The target was a PIG-L family deacetylase from Acidobacteriota: MASIPNMETRILTVFAHPDDAEALAGGTLVTMVSKGAKVYLCIVTDGDKGTHDDSDPKERVIARRREEQTRAAAMLGAEVIWLGYEDGMVQPTLELRKDLVRVIRQVRPHIVLTHDPTVWFRHGAYINHPDHRAVGQAAVEALYPAVKKAGIFPELAAAGFAPHVPEELWLAGTDEPNRFFDIAPVFEQKMALLACHASQFPLEKAQVVFCRLAEEAGRPQGLEAAESFRVIRLGPRTVDLLAAQFSSPGEPEE

The starting binder was a nanobody (VHH) of 120 residues: QVQLQESGGGLVQAGGSLRLSCAASGSNFNDYFFDWDRQAPGKQRELVATISREGRAKYADSVKGRFTISRDNAKNTVYLQMNSLKPEDTAVYYCNAIRLIGDYDYEDYWGQGTQVTVSS

This is the structural model for those sequences.
């Protein structure tokens, strides 16, 4: 048996802000959904600071960004899970870790995608958003050992959130990628996802910016356009379940 | 922060040529990629050409083969060579400098624009 059917392959993203999943992994997510995966988008904040107009009421910004995220999720057939933390102010607290343990146990994902919490600077040019680092740290801490041990946050197990071990952790926005996806065939679908977030990405400028980002990510592997991740195996290996569905040229040896 | 000044616009007959310049002042010119955008009266601003930090160019379909974007890092200047001009190229042309400040977040700076008028 070379592979296991993936009818129940579940992918949980854990990202700080509305649009993060589409921006960091939109082409990869489109590809996974086309291969039968189910996507759950856990979004830690409401994106309430995502406006260029300081007079824009917070409640209006939240409503607009939730509506935009809902449209993008519909294109992926994805469910959205909001944690309601304040944009710009996230810390990797026990409260956030407990929330993430609950979400992971509820969804029971095979794959968790999140921010790489080890990245402070990108390309020697800009500071990685502190919410990205905080969310990534809390997600990694939730994945080991908490999510697999009923005695850590025992009130969750008592409430029916039974322990779970995902198979893989995928870190986006990483300086140490070991898996590259060629997204040139789906780049237009990625841009359609991003277009849902109109308040954040005026379409014409977004296409230029994201084209450049995808070219940069693909250059080390000779790909015209890529998304890349650092993938870490976490649980019992049913590797044939996932490996036959997702391949990437030039995967680094680790 | 970068300041941009466009020049080289003017009135030209159809079929003619113009070369626009965008002089950038400030530090870190090499960190920016640059666009030329244009806006005709009553229309939305549209992308015309873009050039990466490494000098790789891309063009809107409406100008491919007629326009060439280039950059001279020694002179901190971006150029747009416009050949075979048509009346529909009439617009204010803007230089835009873009720097990434996050994985998909950016800041940009705009020049004040230069008028190009192509008479039939």

The site on the target included helical residues D20, A23, L24 and H132, a loop from V119 to H129, and a mostly helical stretch from F201 to R219. Numbering runs sequentially along each chain, without an antibody scheme. All structures and binding effects described here were predicted, and none was measured. Each mutant was compared with the baseline, the best design up to that point. The starting nanobody could not be placed on the target with confidence, so its residues had no reliable contacts.

The first mutant, R53->F, exchanged a positive side chain in CDR2 for an aromatic one. It came out about level in the prediction. The pose remained uncertain, and the baseline stayed.

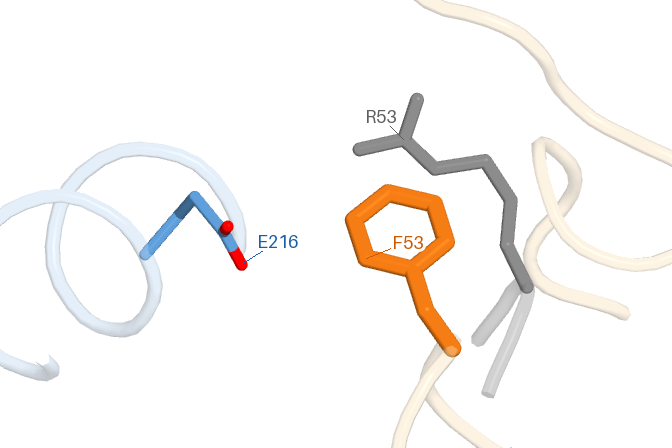
R53->F near target E216, with the old side chain gray, the new one orange and target residues blue. These views use one predicted model apiece and draw its polar contacts as dashes; the text goes by what most predictions agree on, which may be fewer bonds.

T50->L/L100->V replaced a small polar residue in CDR2 with a hydrophobic one and shortened a CDR3 side chain. The prediction barely moved, and no dependable pose emerged.

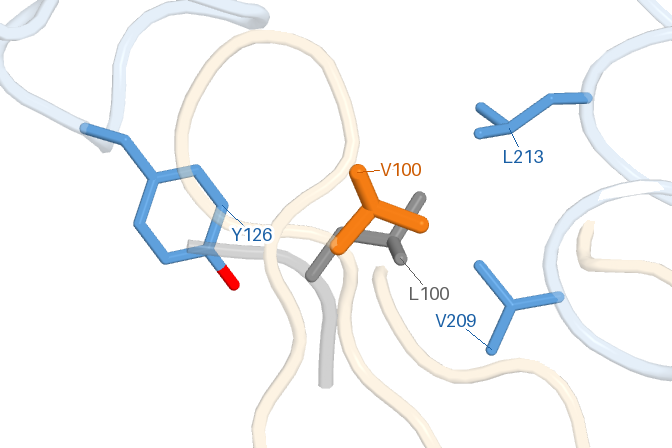
L100->V beside target Y126, V209 and L213.

E54->R/D103->E reversed a charge in CDR2 and lengthened an acid in CDR3. This pair came out behind in the prediction. With neither design reliably placed, contacts could not explain why.

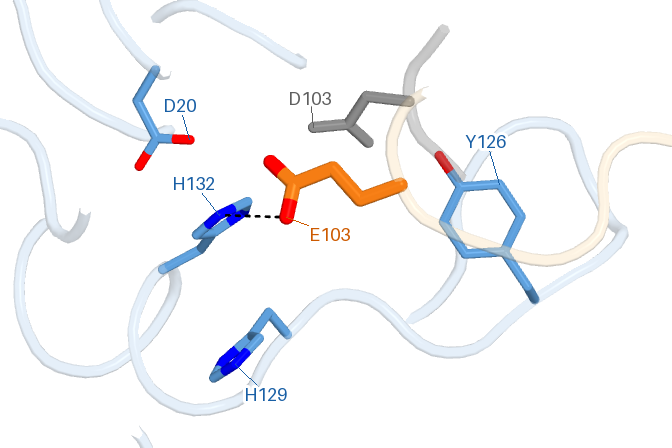
D103->E near target D20, Y126, H129 and H132, with the old binder laid onto the new pose.

E54->Q/Y104->L neutralized the same CDR2 acid and removed an aromatic ring from CDR3. It also fell behind, again with no trustworthy pose to interpret.

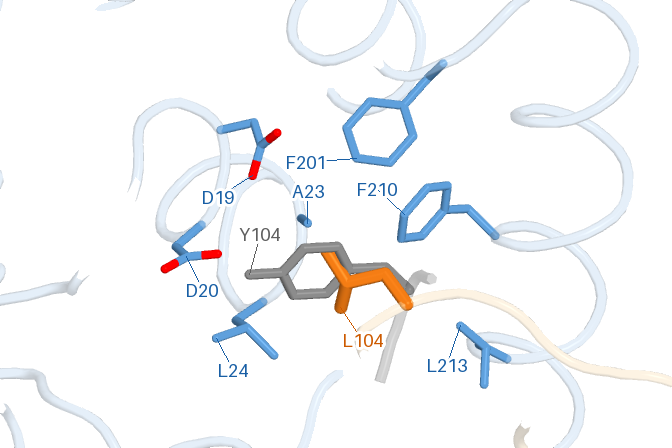
Y104->L among target D19, D20, A23, L24, F201, F210 and L213.

In CDR1, F33->L traded a ring for a branched hydrophobic side chain. The predicted result was a tie, and the binder's placement stayed unresolved.

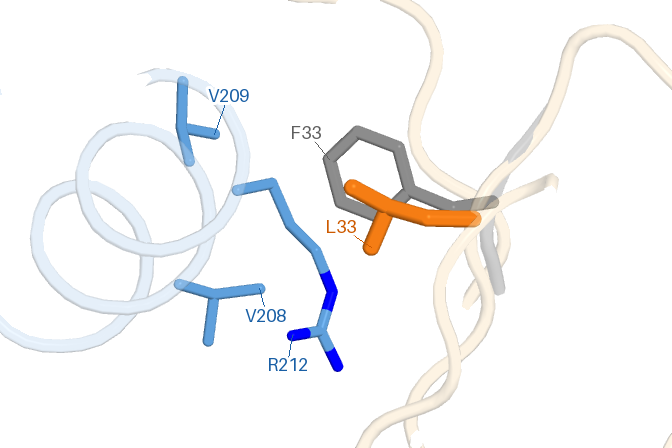
F33->L near target V208, V209 and R212.

S52->R put a long, positive side chain in place of a small CDR2 residue. The prediction left it behind the baseline, for reasons the uncertain pose could not reveal.

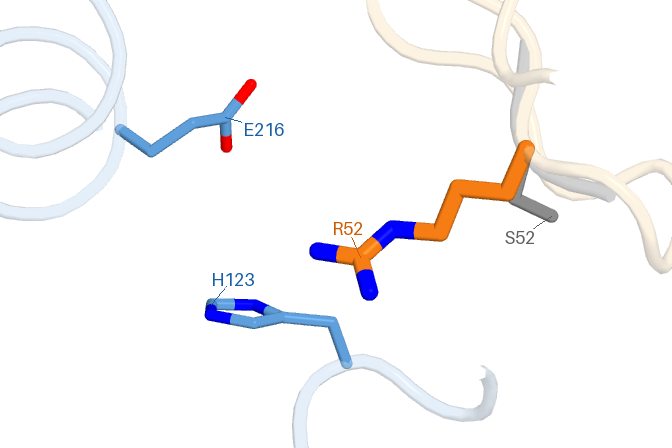
S52->R near target H123 and E216, with the old binder laid onto the new pose.

G102->F added an aromatic ring in CDR3 where there had been no side chain. It came out ahead in the prediction and became the baseline. The nanobody now had a confident pose, with F102 lying against target V119, W120, F121, R122, Y126, I127 and N128. The ring probably anchored CDR3 by covering the nonpolar parts of this loop, and losing a flexible glycine may have helped too.

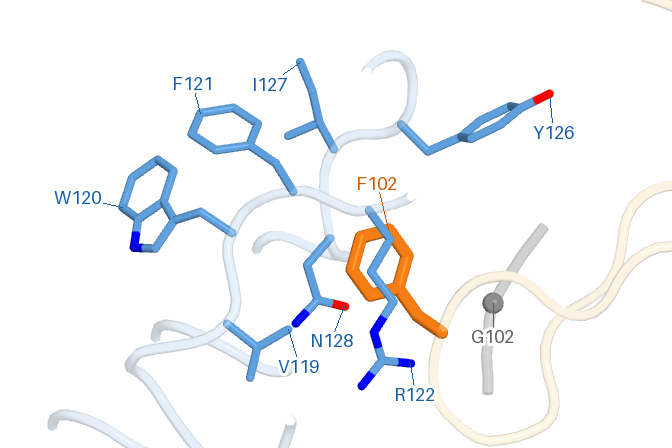
G102->F with target V119, W120, F121, R122, Y126, I127 and N128.

F102->G/E107->T removed that ring from the loop and replaced a CDR3 glutamate that hydrogen-bonded to target Y126. The mutant finished behind in the prediction. G102 only grazed Y126, and T107 found no lasting partner. The binder also lost a backbone hydrogen bond from L47 to target E204, and the packing of D103 on target L24. A weaker hold on the loop was the likely cause, though either change could have contributed.

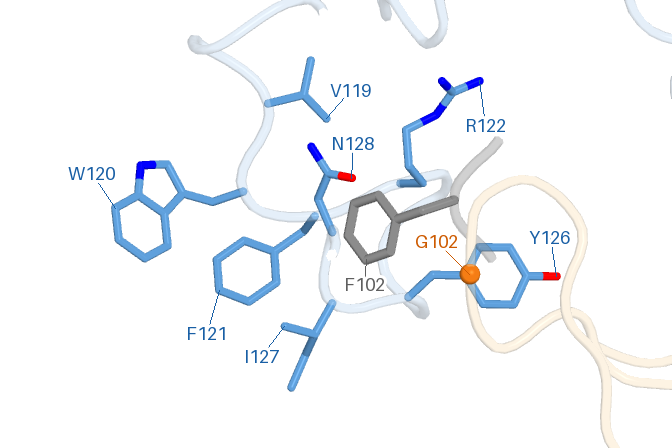
F102->G with target V119, W120, F121, R122, Y126, I127 and N128.

F33->L/D103->S altered a ring resting on target R212 and an aspartate that touched target L24 and hydrogen-bonded to H132. The pair came out behind. L33 still reached R212, but S103 merely brushed target R122. Binder R99 lost its packing on target Y126, and F102 its packing on F121 and I127, suggesting that CDR3 sat less snugly.

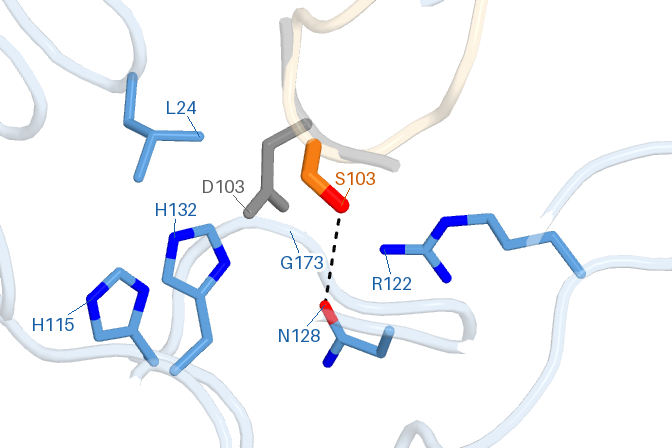
D103->S with target L24, H115, R122, N128, H132 and G173.

F33->L/I101->V combined the same change at the ring on target R212 with a shortening of I101, which lay on target Y126 and made a backbone hydrogen bond to R122. The prediction put it behind. Both packing contacts survived, but the backbone bond disappeared. So did the links from binder L47, D103 and Y104 to target E204, L24 and D19, respectively. The smaller side chains may have let the binder settle differently.

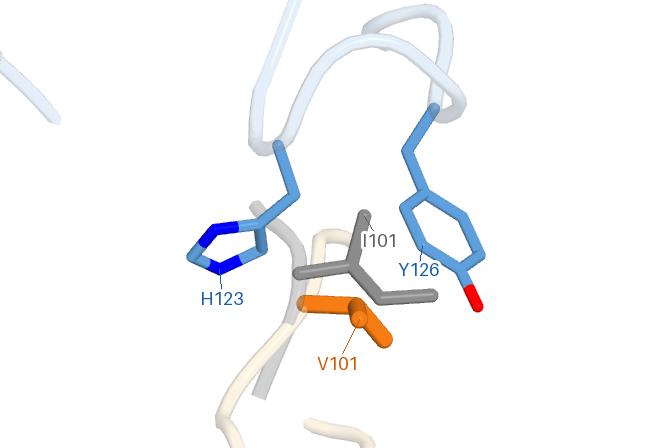
I101->V beside target H123 and Y126.

N96->R/D103->N changed two CDR3 residues: N96 hydrogen-bonded to target K205, while D103 contacted target L24 and H132. This mutant came out far ahead in the prediction, and both changes entered the baseline. The pose shifted, with R96 forming a salt bridge to target E204 and N103 only skimming target H129 and H132. Binder D35 switched its salt bridge from target K205 to R212, while F33 gained packing on target E216 and R56 on target E215. The hydrogen bonds from binder L47 and Y104 to target E204 and D19 were lost. A better overall fit along the charged helix plausibly explained the gain, which could not be assigned to either change alone.

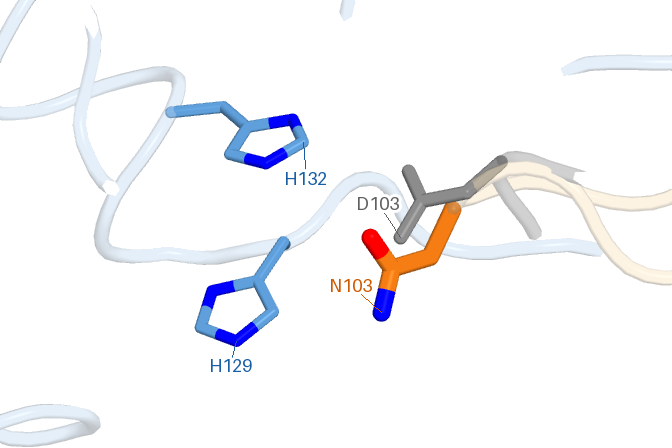
D103->N near target H129 and H132, with the old binder laid onto the new pose.

F102->G/Y106->E replaced two CDR3 rings, one against the target loop and the other against target K205, V208 and V209. It landed far behind in the prediction. In a shifted pose, G102 scarcely reached target Y126, while E106 touched target V209 and formed a salt bridge with R212. Binder R96 lost its bridge to target E204 and came near the like charge of R212, and R53 approached target R219, also positive. The new salt bridge apparently could not make up for the lost packing and these repulsions.

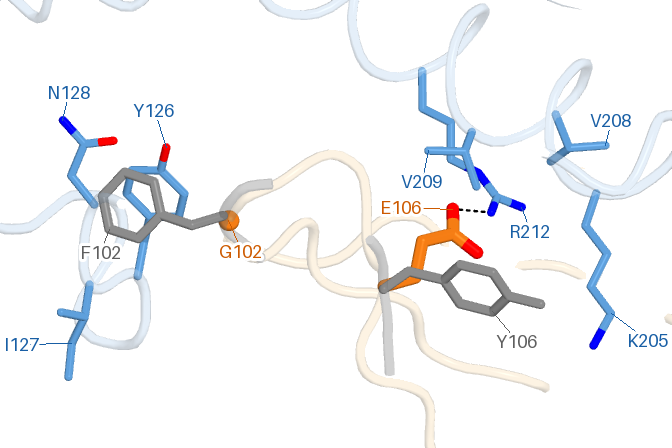
F102->G/Y106->E with target Y126, I127, N128, K205, V208, V209 and R212.

D31->T/Y104->H changed a CDR1 residue that lightly touched target H123 and a tyrosine that hydrogen-bonded to target D20 amid A23, L24, F201 and F210. The predicted outcome was again far behind. T31 had no stable contact, and H104 kept the hydrophobic neighbors but lost D20. Binder I98 also came off target R212, and E107 lost its packing on target Y126. Tyrosine probably suited this pocket by filling nonpolar space while reaching an acid with its hydroxyl, although the change at 31 may have shared the blame.

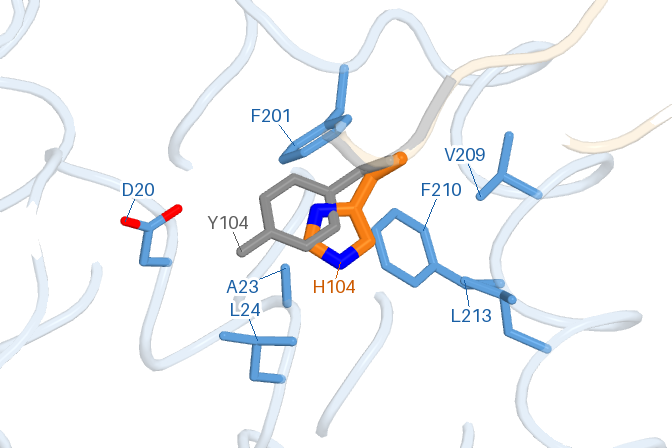
Y104->H among target D20, A23, L24, F201, V209, F210 and L213.

E54->R/I98->V reversed an acid that rested on target R219 close to negative E216, and trimmed a CDR3 residue lying on target V208 and R212. It drew roughly level in the prediction, so the baseline stood. R54 still lay on R219, exchanging one like-charge neighbor for another, and V98 kept only R212. Binder R96 lost its bridge to target E204 and moved near R212. The contacts did not explain why these losses cost so little.

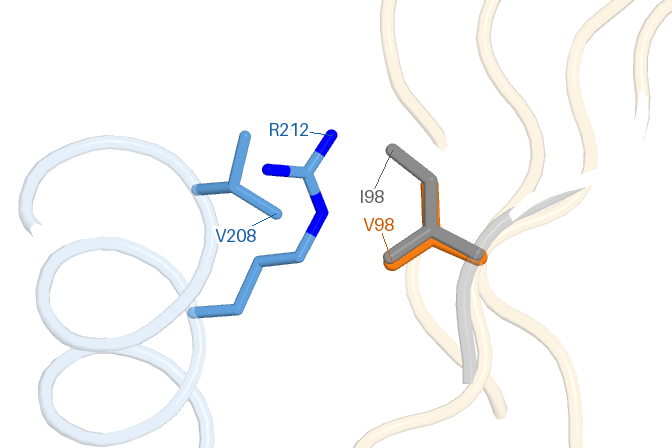
I98->V beside target V208 and R212.

L100->Y/D105->E enlarged two CDR3 residues: L100 sat against target R212 and L213, and D105 formed a salt bridge with target K205. The mutant came out far behind in the prediction and no longer had a reliable pose. One or both side chains may have been too large for a close fit against the helix.

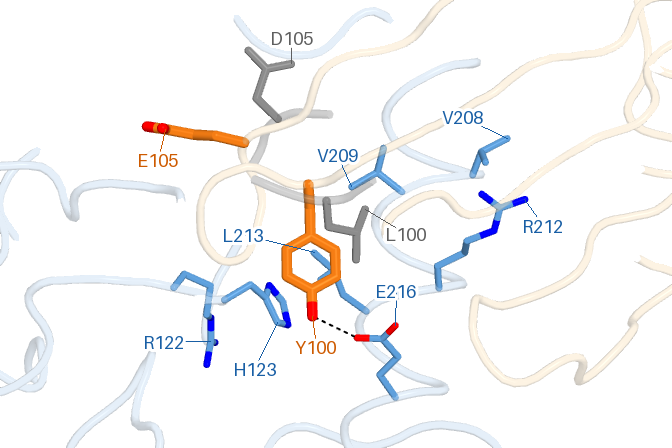
L100->Y/D105->E with target R122, H123, V208, V209, R212, L213 and E216.

Y106->F removed only the hydroxyl from the ring lying on target K205, V208 and V209. The prediction placed it behind. F106 kept those neighbors, but binder R56, I98 and F102 lost packing on target E215, R212 and V119, respectively. The hydroxyl may have helped position the binder, though no direct bond accounted for its effect.

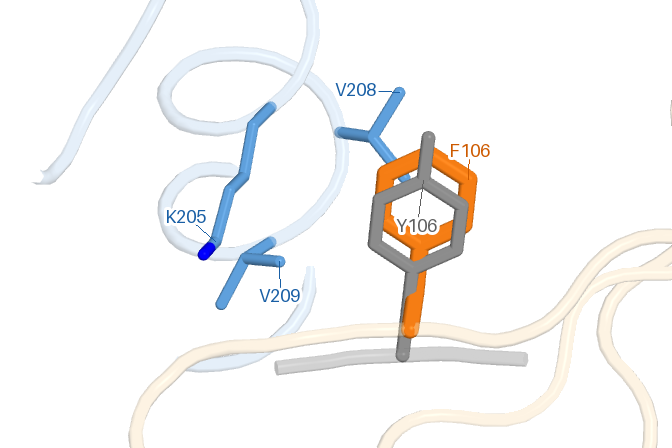
Y106->F beside target K205, V208 and V209.

E54->D/R56->K shortened two CDR2 side chains while keeping their charges. E54 had rested on target R219 near E216, and R56 had touched target E215 near R219. The pair came out ahead in the prediction and became the baseline. D54 formed a salt bridge with R219 and was no longer close to E216, while K56 lay against R219 despite their like charges. Better charge pairing at 54 was a plausible reason, but neither change was tried alone.

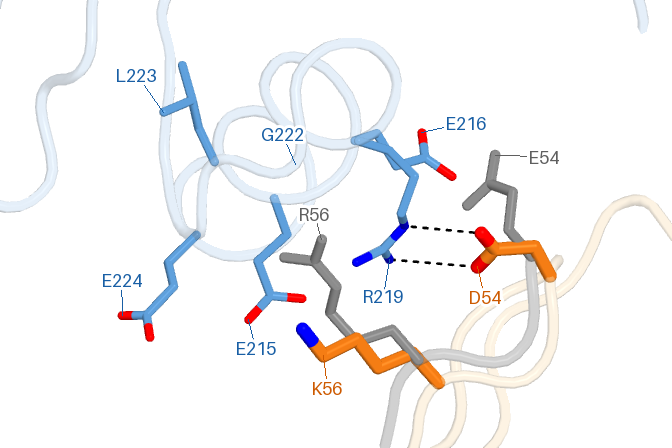
E54->D/R56->K with target E215, E216, R219, G222, L223 and E224.

That mutant was the best overall. It carried E54->D/R56->K/N96->R/G102->F/D103->N, had a confident modelled interface, and came out far ahead of the start in the prediction: QVQLQESGGGLVQAGGSLRLSCAASGSNFNDYFFDWDRQAPGKQRELVATISRDGKAKYADSVKGRFTISRDNAKNTVYLQMNSLKPEDTAVYYCRAIRLIFNYDYEDYWGQGTQVTVSS

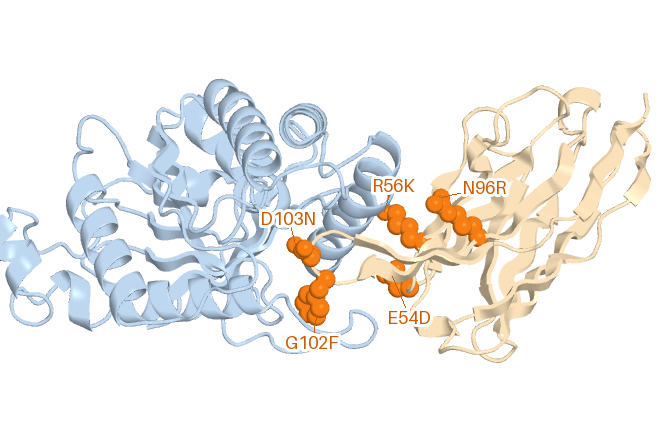
The final complex, with the target pale blue, the binder pale orange and side chains that differ from the start as orange spheres.

Against this target, the predictions favored a binder whose CDR3 held both the loop and the helix. The clearest preference was for a large hydrophobic ring at binder 102, supported by I101, against the target loop from V119 to N128. Binder R99 and E107 added hydrogen bonds to target Y126, as N28 and D31 did to target H123. Tyrosine was favored at binder 104, reaching target D20 within a hydrophobic pocket, and at 106, over target V208 and V209. Leucine at 100 fitted against target R212 and L213.

Along the helix, the favored design matched charges: binder R96 with target E204, D105 with K205, D35 with R212, K58 with E215, R53 with E216 and D54 with R219. Neutral asparagine at 103 was favored in combination with R96. The predictions argued against glycine at 102, removing the hydroxyl at 106, and enlarging 100 and 105 together. They also disfavored mutants that replaced the tyrosine at 104 or gained a salt bridge while giving up aromatic packing, although those results came from paired changes.